# Mutating a nanobody against acylphosphatase

The target was acylphosphatase: MVILTLINYTRVHIFVSGKVQGVYYRQNTAQKAEELGIVGWVRNLSDGRVESVMEGLDVNIDKMLSWCKFGPKDALVTDIKIMNEEYKKEFSTFDIVKTL

The starting nanobody, numbered sequentially rather than by an antibody scheme: EVQLVESGGGLVQAGGSLRLFCAASGFTFSLATMAWLRQAPGKRREWVAYISSDGDTDYADSVRDRFTISRDNAKNTVSLQMNSLKPEDTAIYFCAAIGPGPRIETEYPGLYDHWGQGTQVTVSS

Backbone model:
């Protein structure tokens, strides 16, 4: 039996707090995003947070966000803020961008 | 085993009120973010409100000032007081939870780990 699934694209904007800089969080985020076909960017913020904007299929965004709750093994995520945004098809790659 | 069981749904006339309840078990309730989401016929599930483990709340714009989320950590319950109901509030209402872990503030449904079966709310004109 073939089950037809609705395909929806999602854009999320997230801020991750905790021990998330200096633990390869951005690098592992980019690797995971590439594995899941997610485009957008990730960066460190000067206040110690990690910020990311992600676009992709909603099923893959779900997987990506579930990973972001924990990050790489040396990270300790204490808080995440996740905002839905209107999907724009703004990106073609996933990039690590300049610290702000 | 995590269980979330909703109750309090029903048929109500526009302008009326209902109070939904969700009984939770199988996890450390006081450390979880609890939420209500809803799904109208033919539409995607949408977030209605959350209440964090610290008691901070937020609401979708469509229900702000009409709905109030609250929690009782002694009884492991979350409730949703719904006032000034409109026909567009007709939906199945789901209780949902994010388990213990980082504090998460989200309207994104995909992060809720646990879901109830839902309770039907029907608002007639």
């Amino acid at each position: 039996m073939v089950i037809l699934t609705l395909i929806n694209y999602t854009r999320v904007h997230i801020f991750v707090s905790g021990k998330v800089q200096g633990v390869y969080y951005r690098q592992n985020t980019a690797q995971k995003a590439e594995e899941l076909g997610i485009v957008g960017w990730v960066r460190n913020l000067s206040d110690g947070r990690v910020e990311s904007v992600m676009e992709g299929l909603d099923v893959n965004i779900d997987k990506m966000l579930s990973w972001c709750k924990f990050g790489p093994k040396d990270a300790l995520v204490t808080d995440i803020k996740i905002m839905n945004e209107e999907y724009k098809k703004e990106f073609s790659t996933f990039d690590i961008v300049k610290t702000l | 085993e995590v269980q979330l069981v909703e109750s309090g749904g029903g048929l109500v006339q526009a302008g009326g009120s209902l109070r939904l309840f969700c009984a939770a078990s199988g996890f450390t309730f006081s450390l979880a973010t609890m939420a209500w989401l809803r799904q109208a016929p033919g539409k995607r599930r949408e977030w209605v409100a959350y209440i964090s483990s610290d008691g901070d709340t937020d609401y979708a714009d469509s229900v702000r000032d009409r709905f109030t989320i609250s929690r009782d950590n002694a009884k492991n319950t979350v409730s949703l007081q719904m006032n000034s109901l409109k026909p567009e509030d007709t939906a199945i209402y789901f209780c949902a939870a994010i388990g213990p872990g980082p504090r998460i503030e989200t309207e994104y449904p995909g992060l809720y780990d646990h879901w109830g079966q839902g309770t039907q709310v029907t608002v007639s004109s």

All structures and binding effects here were computed, and none was checked by experiment.

## 1. Arg103Lys

Under Arg103Lys, predicted affinity for the target went up. In the binder's CDR3 loop, Arg103 had formed backbone hydrogen bonds with target Thr78 and Ile80 and a salt bridge with Asp79. Lysine kept the backbone pairing and still lay against Asp79, but lost the salt bridge, so the contacts did not explain the gain. This mutant became the template for further mutations.

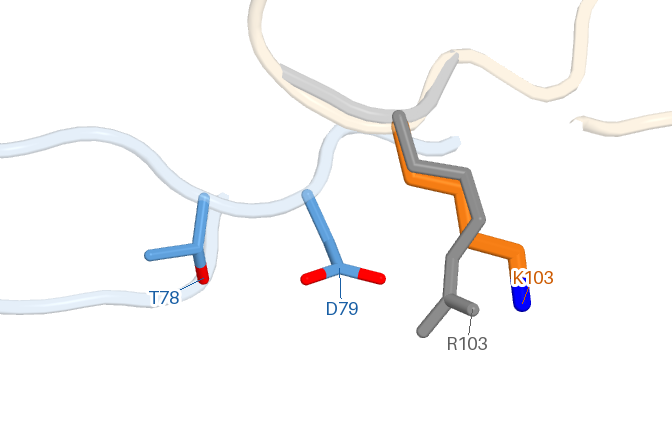
Arg103Lys beside target Thr78 and Asp79, with the old side chain gray, the new one orange and target residues blue. The close-ups each come from a single predicted structure, whose polar contacts are dashed; the text goes by what most predictions agree on, which may be fewer bonds.

## 2. Pro102Lys + Ile104Gln

The change was Pro102Lys + Ile104Gln, and the modeled hold on the target was far looser. In the template's CDR3, Pro102 had rested on target Val77 and Thr78, and Ile104 on Lys69. The mutant could not be placed reliably. Flexible polar residues may have suited these spots poorly, though neither mutation could be blamed individually.

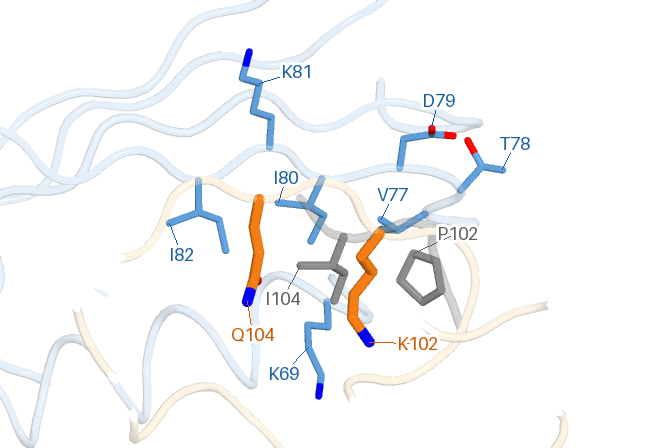
Pro102Lys + Ile104Gln laid onto the template's pose, near target Lys69, Val77 and Thr78.

## 3. Glu105Pro

The binder with Glu105Pro was predicted to bind far less avidly than the template. Glu105 had paired its backbone with target Ile80 and Ile82 and touched Lys81, while the mutant had no dependable binding position. Proline lacks an amide hydrogen and restricts the backbone, which this version of the loop may have been unable to accommodate.

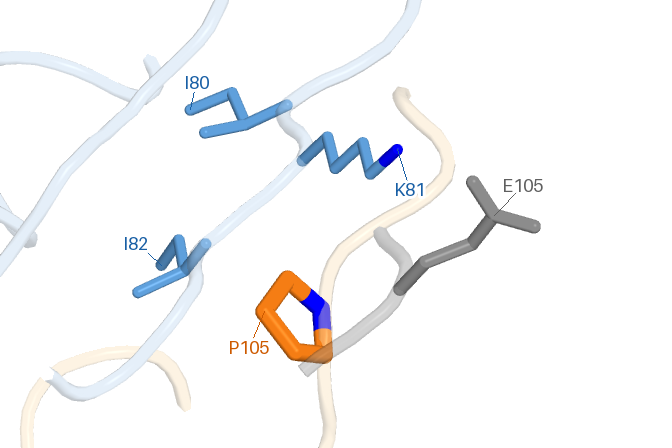
Glu105Pro alongside target Ile80, Lys81 and Ile82.

## 4. Thr106Asp + Leu111Ile

The Thr106Asp + Leu111Ile mutant was expected to bind much more weakly than the template. Both CDR3 residues had touched target Ile82, and Leu111 had also reached Leu65. No trustworthy complex emerged. A charge beside this hydrophobic patch, or a side chain branching closer to the backbone, could have been responsible.

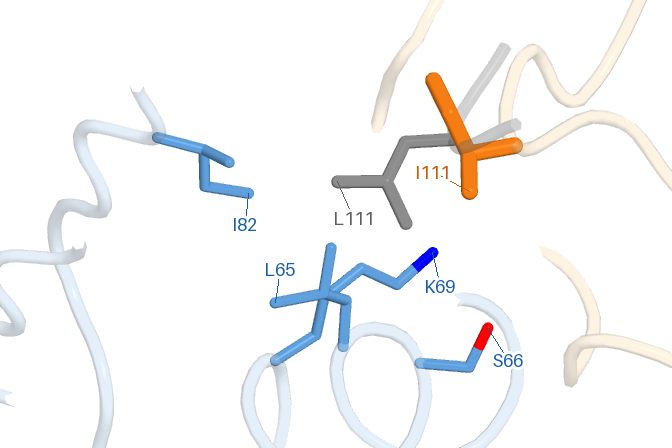
Leu111Ile laid onto the template's pose, near target Leu65, Lys69 and Ile82.

## 5. Ile104Val + Glu105Pro

For Ile104Val + Glu105Pro, the computed verdict was strongly beneficial. Val104 kept isoleucine's contact with target Lys69 and added Ile80. Pro105 gave up the backbone pairing and sat against target Ile82.

The rest of the loop adjusted. Binder Tyr108 gained contact with target Ile82 while losing Ile61 and its hydrogen bond to Asp62. Binder Leu111 gained packing and a backbone hydrogen bond with target Lys69, and binder Thr106 left Ile82.

This mutant differed from mutant 3 only by Val104, suggesting that the smaller neighbor let proline fit. Valine was never tried without Glu105Pro on this template. Both mutations were carried forward.

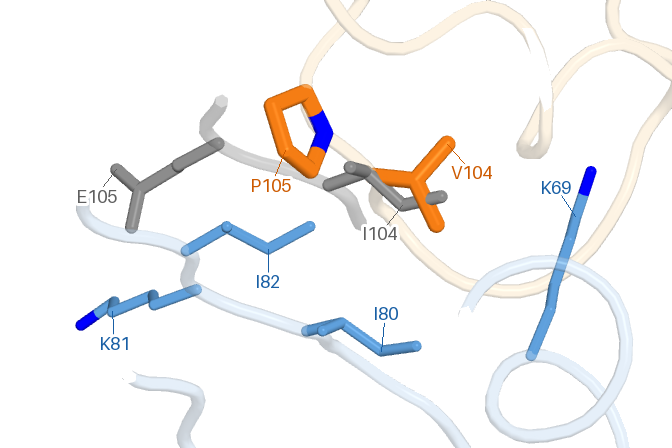
Ile104Val + Glu105Pro beside target Lys69, Ile80, Lys81 and Ile82.

## 6. Pro109Glu

Under Pro109Glu, predicted affinity fell sharply. Pro109 in CDR3 had only grazed target Asp62, yet the mutant's placement was uncertain. Glutamate might have repelled that aspartate, but the loss of proline's restraint on the loop was also a plausible cause.

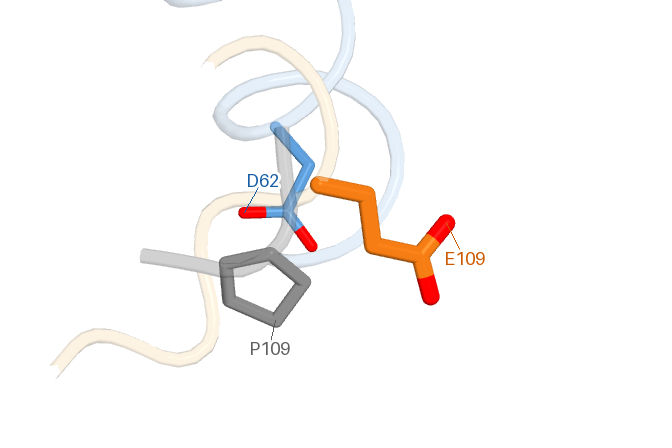
Pro109Glu laid onto the template's pose, near target Asp62.

## 7. Asp113Asn

The change to the template was Asp113Asn, and its computed effect was a much looser hold. Asp113 in CDR3 had formed a salt bridge with target Lys69, whereas the mutant gave no reliable arrangement. Asparagine is similar in size but neutral, which pointed to the negative charge as the important feature.

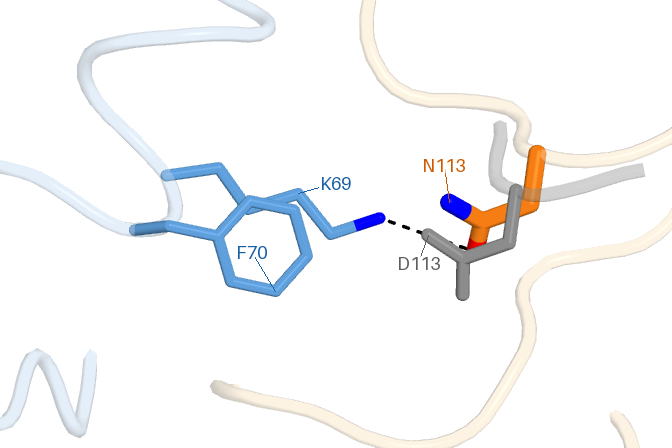
Asp113Asn near target Lys69 and Phe70.

## 8. Tyr108Ile

With Tyr108Ile, the binder was expected to bind far less avidly than the template. Tyr108 in CDR3 had lain against target Leu65, Ile82 and Asn84, hydrogen bonding to the last. The mutant's contacts could not be assigned with confidence. Isoleucine is hydrophobic too, but it has no hydroxyl and probably lacked the ring's reach.

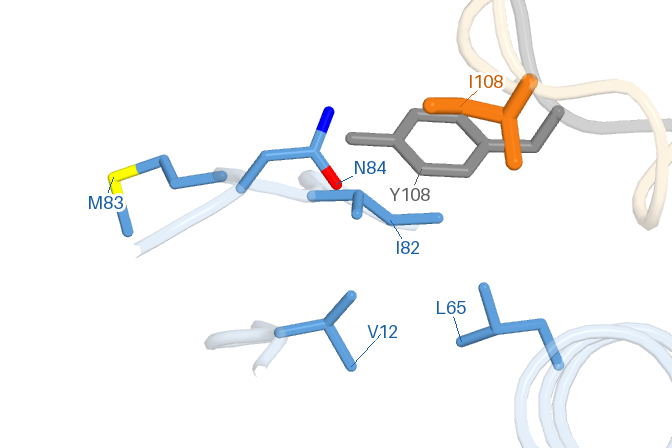
Tyr108Ile among target Val12, Leu65, Ile82 and Asn84.

## 9. Tyr108Leu + Pro109His

Compared with the template, Tyr108Leu + Pro109His was predicted to bind much more weakly. It removed both the ring that met target Leu65, Ile82 and Asn84 and the proline at the fringe of target Asp62. No convincing binding mode remained, and lost packing could not be separated from altered loop shape.

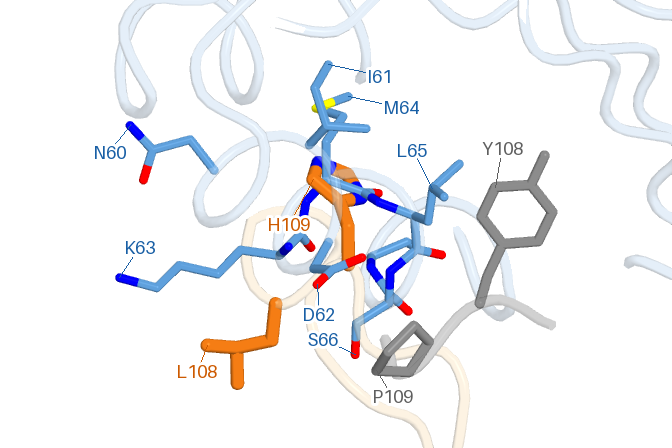
Tyr108Leu + Pro109His laid onto the template's pose, near target Ile61, Asp62 and Leu65.

## 10. Pro105Thr

The modeled verdict on Pro105Thr was strongly detrimental. Threonine traded proline's packing on target Ile82 for backbone hydrogen bonds with Ile80 and Ile82. Binder Thr106 also engaged Ile82, and framework Arg44 hydrogen bonded to target Asn8.

However, binder Val104 lost contact with target Lys69, Leu111 lost its backbone bond to that lysine, and Tyr108 came off target Ile82. The arrangement that proline supported seemed to be worth more than the added hydrogen bonds.

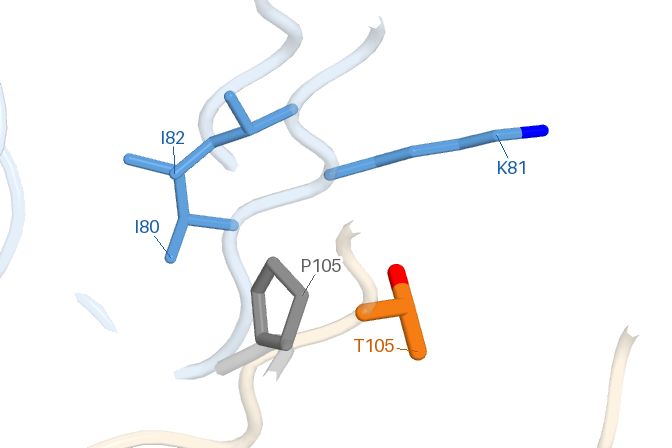
Pro105Thr alongside target Ile80, Lys81 and Ile82.

## 11. Val104Tyr + Asp113Met

Under Val104Tyr + Asp113Met, computed affinity dropped steeply. Val104 had nestled against target Lys69 and Ile80, and Asp113 had paired with the charge of Lys69. The mutant could not be positioned with confidence. Crowding by tyrosine was possible, although mutant 7 suggested that losing the charge could have been enough.

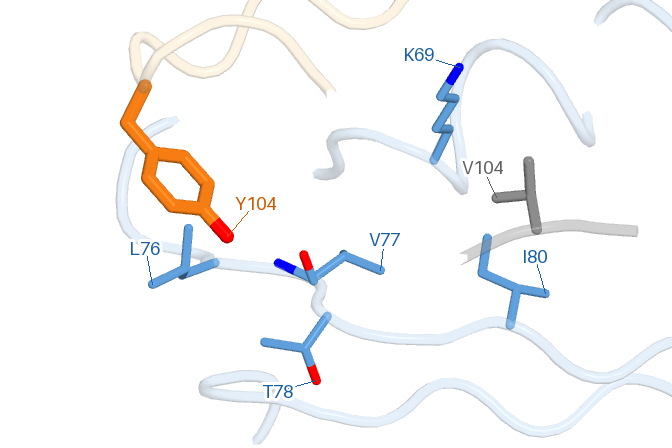
Val104Tyr laid onto the template's pose, near target Lys69, Val77 and Ile80.

## 12. Leu111Met

The change was Leu111Met, and the predicted hold was neither appreciably tighter nor looser. Methionine kept the contact with target Leu65 and the backbone bond to Lys69, but shifted its packing from Lys69 to Ile82. Binder Val104 and Tyr108 lost their contacts with target Ile80 and Leu65, respectively. Packing appeared to have been redistributed without benefit, and the template kept leucine.

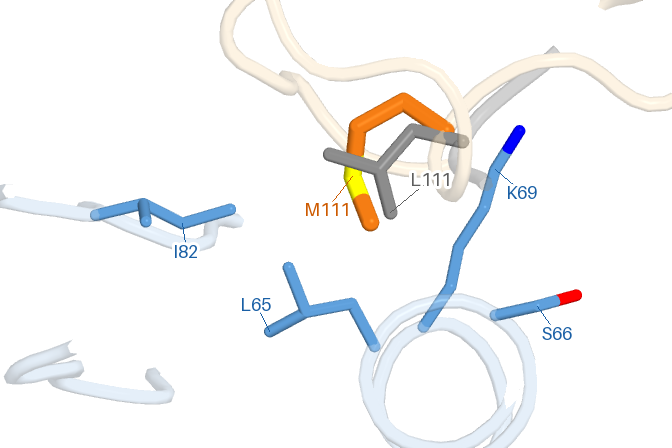
Leu111Met among target Leu65, Ser66, Lys69 and Ile82.

## 13. Leu111Phe

The binder with Leu111Phe was predicted to bind more avidly than the template. Phenylalanine preserved leucine's contacts with target Leu65 and Lys69, including the backbone hydrogen bond, and also reached Ile80 and Ile82. Its broad ring probably covered the hydrophobic surface between the target's helix and strand more fully. The mutation joined the template.

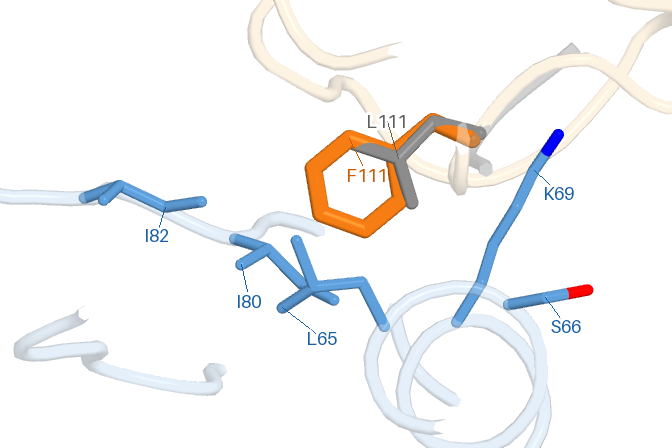
Leu111Phe among target Leu65, Lys69, Ile80 and Ile82.

## 14. Pro109His

The Pro109His mutant was expected to bind far more weakly than the new template. Its bound position was unresolved, and proline's marginal contact with target Asp62 did little to explain why. Since histidine and glutamate both fared badly, a role for proline in shaping the loop fitted better than charge repulsion alone.

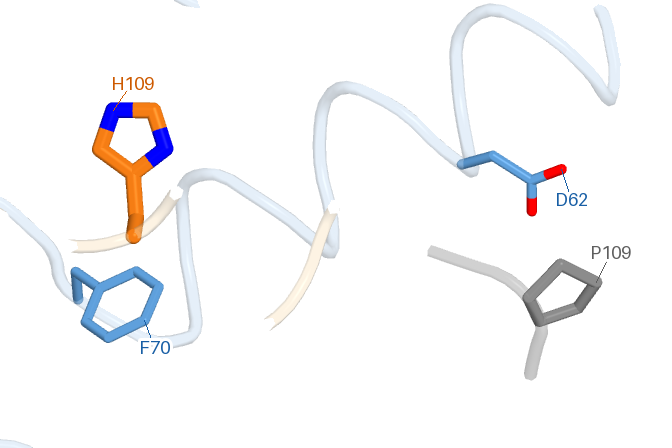
Pro109His laid onto the template's pose, with target Asp62 and Phe70.

## 15. Pro105Thr with Phe111 in place

On the Phe111 template, the computed verdict for Pro105Thr was strongly detrimental. Backbone pairing with target Ile80 and Ile82 again replaced proline's packing. Binder Pro100 gained a backbone bond to target Lys69, Pro102 met Phe70, and Lys103 formed a salt bridge with Asp79.

Against that, binder Arg44 stopped packing against target Asp58, while target Lys69 lost its contact with Val104 and its bond to the Phe111 backbone. Both threonine mutants shared these Lys69 losses, making them a plausible cause.

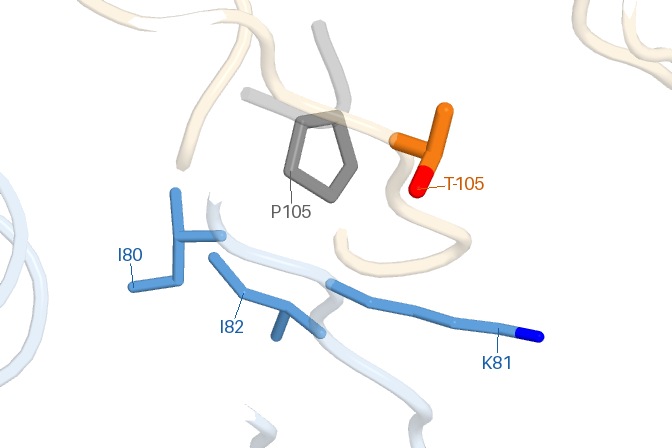
Pro105Thr next to target Ile80, Lys81 and Ile82.

## 16. Lys103Arg

Under Lys103Arg, a return to the starting residue, predicted affinity went down sharply. Lys103 had paired its backbone with target Thr78 and Ile80 and leaned on Asp79, but arginine yielded no credible complex. The direction agreed with mutant 1, though the contacts again offered no reason.

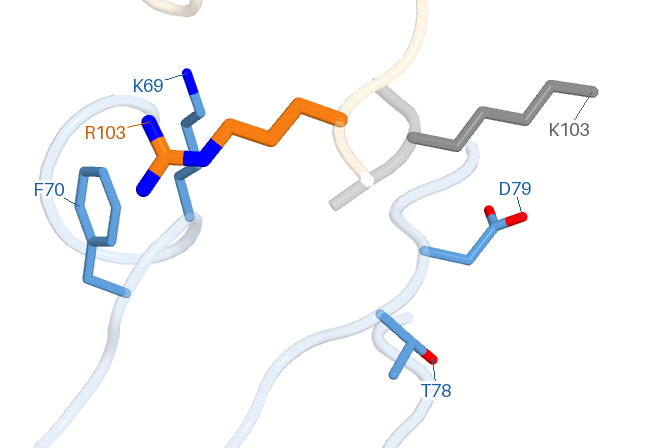
Lys103Arg laid onto the template's pose, with target Lys69, Phe70, Thr78 and Asp79.

## 17. Tyr108Leu

The change was Tyr108Leu alone, and the modeled hold became far looser. Tyrosine had spanned target Leu65 and Ile82 and hydrogen bonded to Asn84, while leucine left the binder without a well-defined position. As with isoleucine, a shorter aliphatic side chain seemed a poor substitute, though the roles of ring and hydroxyl were not separated.

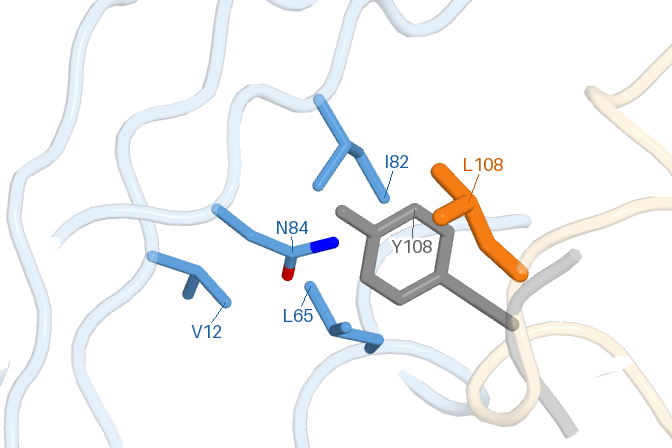
Tyr108Leu among target Val12, Leu65, Ile82 and Asn84.

## What the target wants from a binder

The best design carried Arg103Lys + Ile104Val + Glu105Pro + Leu111Phe and was predicted to bind far better than the start.

Its sequence: EVQLVESGGGLVQAGGSLRLFCAASGFTFSLATMAWLRQAPGKRREWVAYISSDGDTDYADSVRDRFTISRDNAKNTVSLQMNSLKPEDTAIYFCAAIGPGPKVPTEYPGFYDHWGQGTQVTVSS

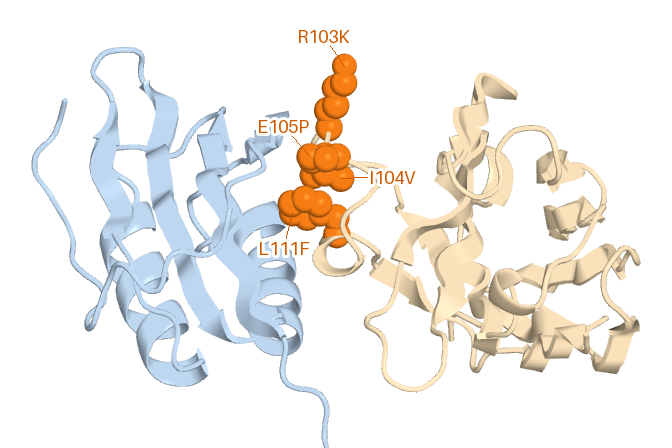
The final complex, with the target pale blue, the binder pale orange and the side chains that differ from the start as orange spheres.

The predictions favored a CDR3 that covered target Leu65, Ile80 and Ile82 with aromatic residues: phenylalanine at binder position 111 and tyrosine at 108, which also hydrogen bonded to target Asn84. Around that patch, they favored a negative charge at 113 facing target Lys69, and lysine over arginine at 103, where the backbone paired with the target strand. Binder Pro102 added packing, and framework Arg44, never mutated, made a salt bridge with target Asp58.

They also favored a small hydrophobic valine at 104 together with proline at 105, and proline at 109 despite its scant contact. The changes to avoid, by these predictions, were aliphatic replacements for Tyr108, neutralizing Asp113, replacing Pro109, placing Pro105 beside Ile104, and exchanging Pro105 for threonine, even though that restored backbone hydrogen bonds.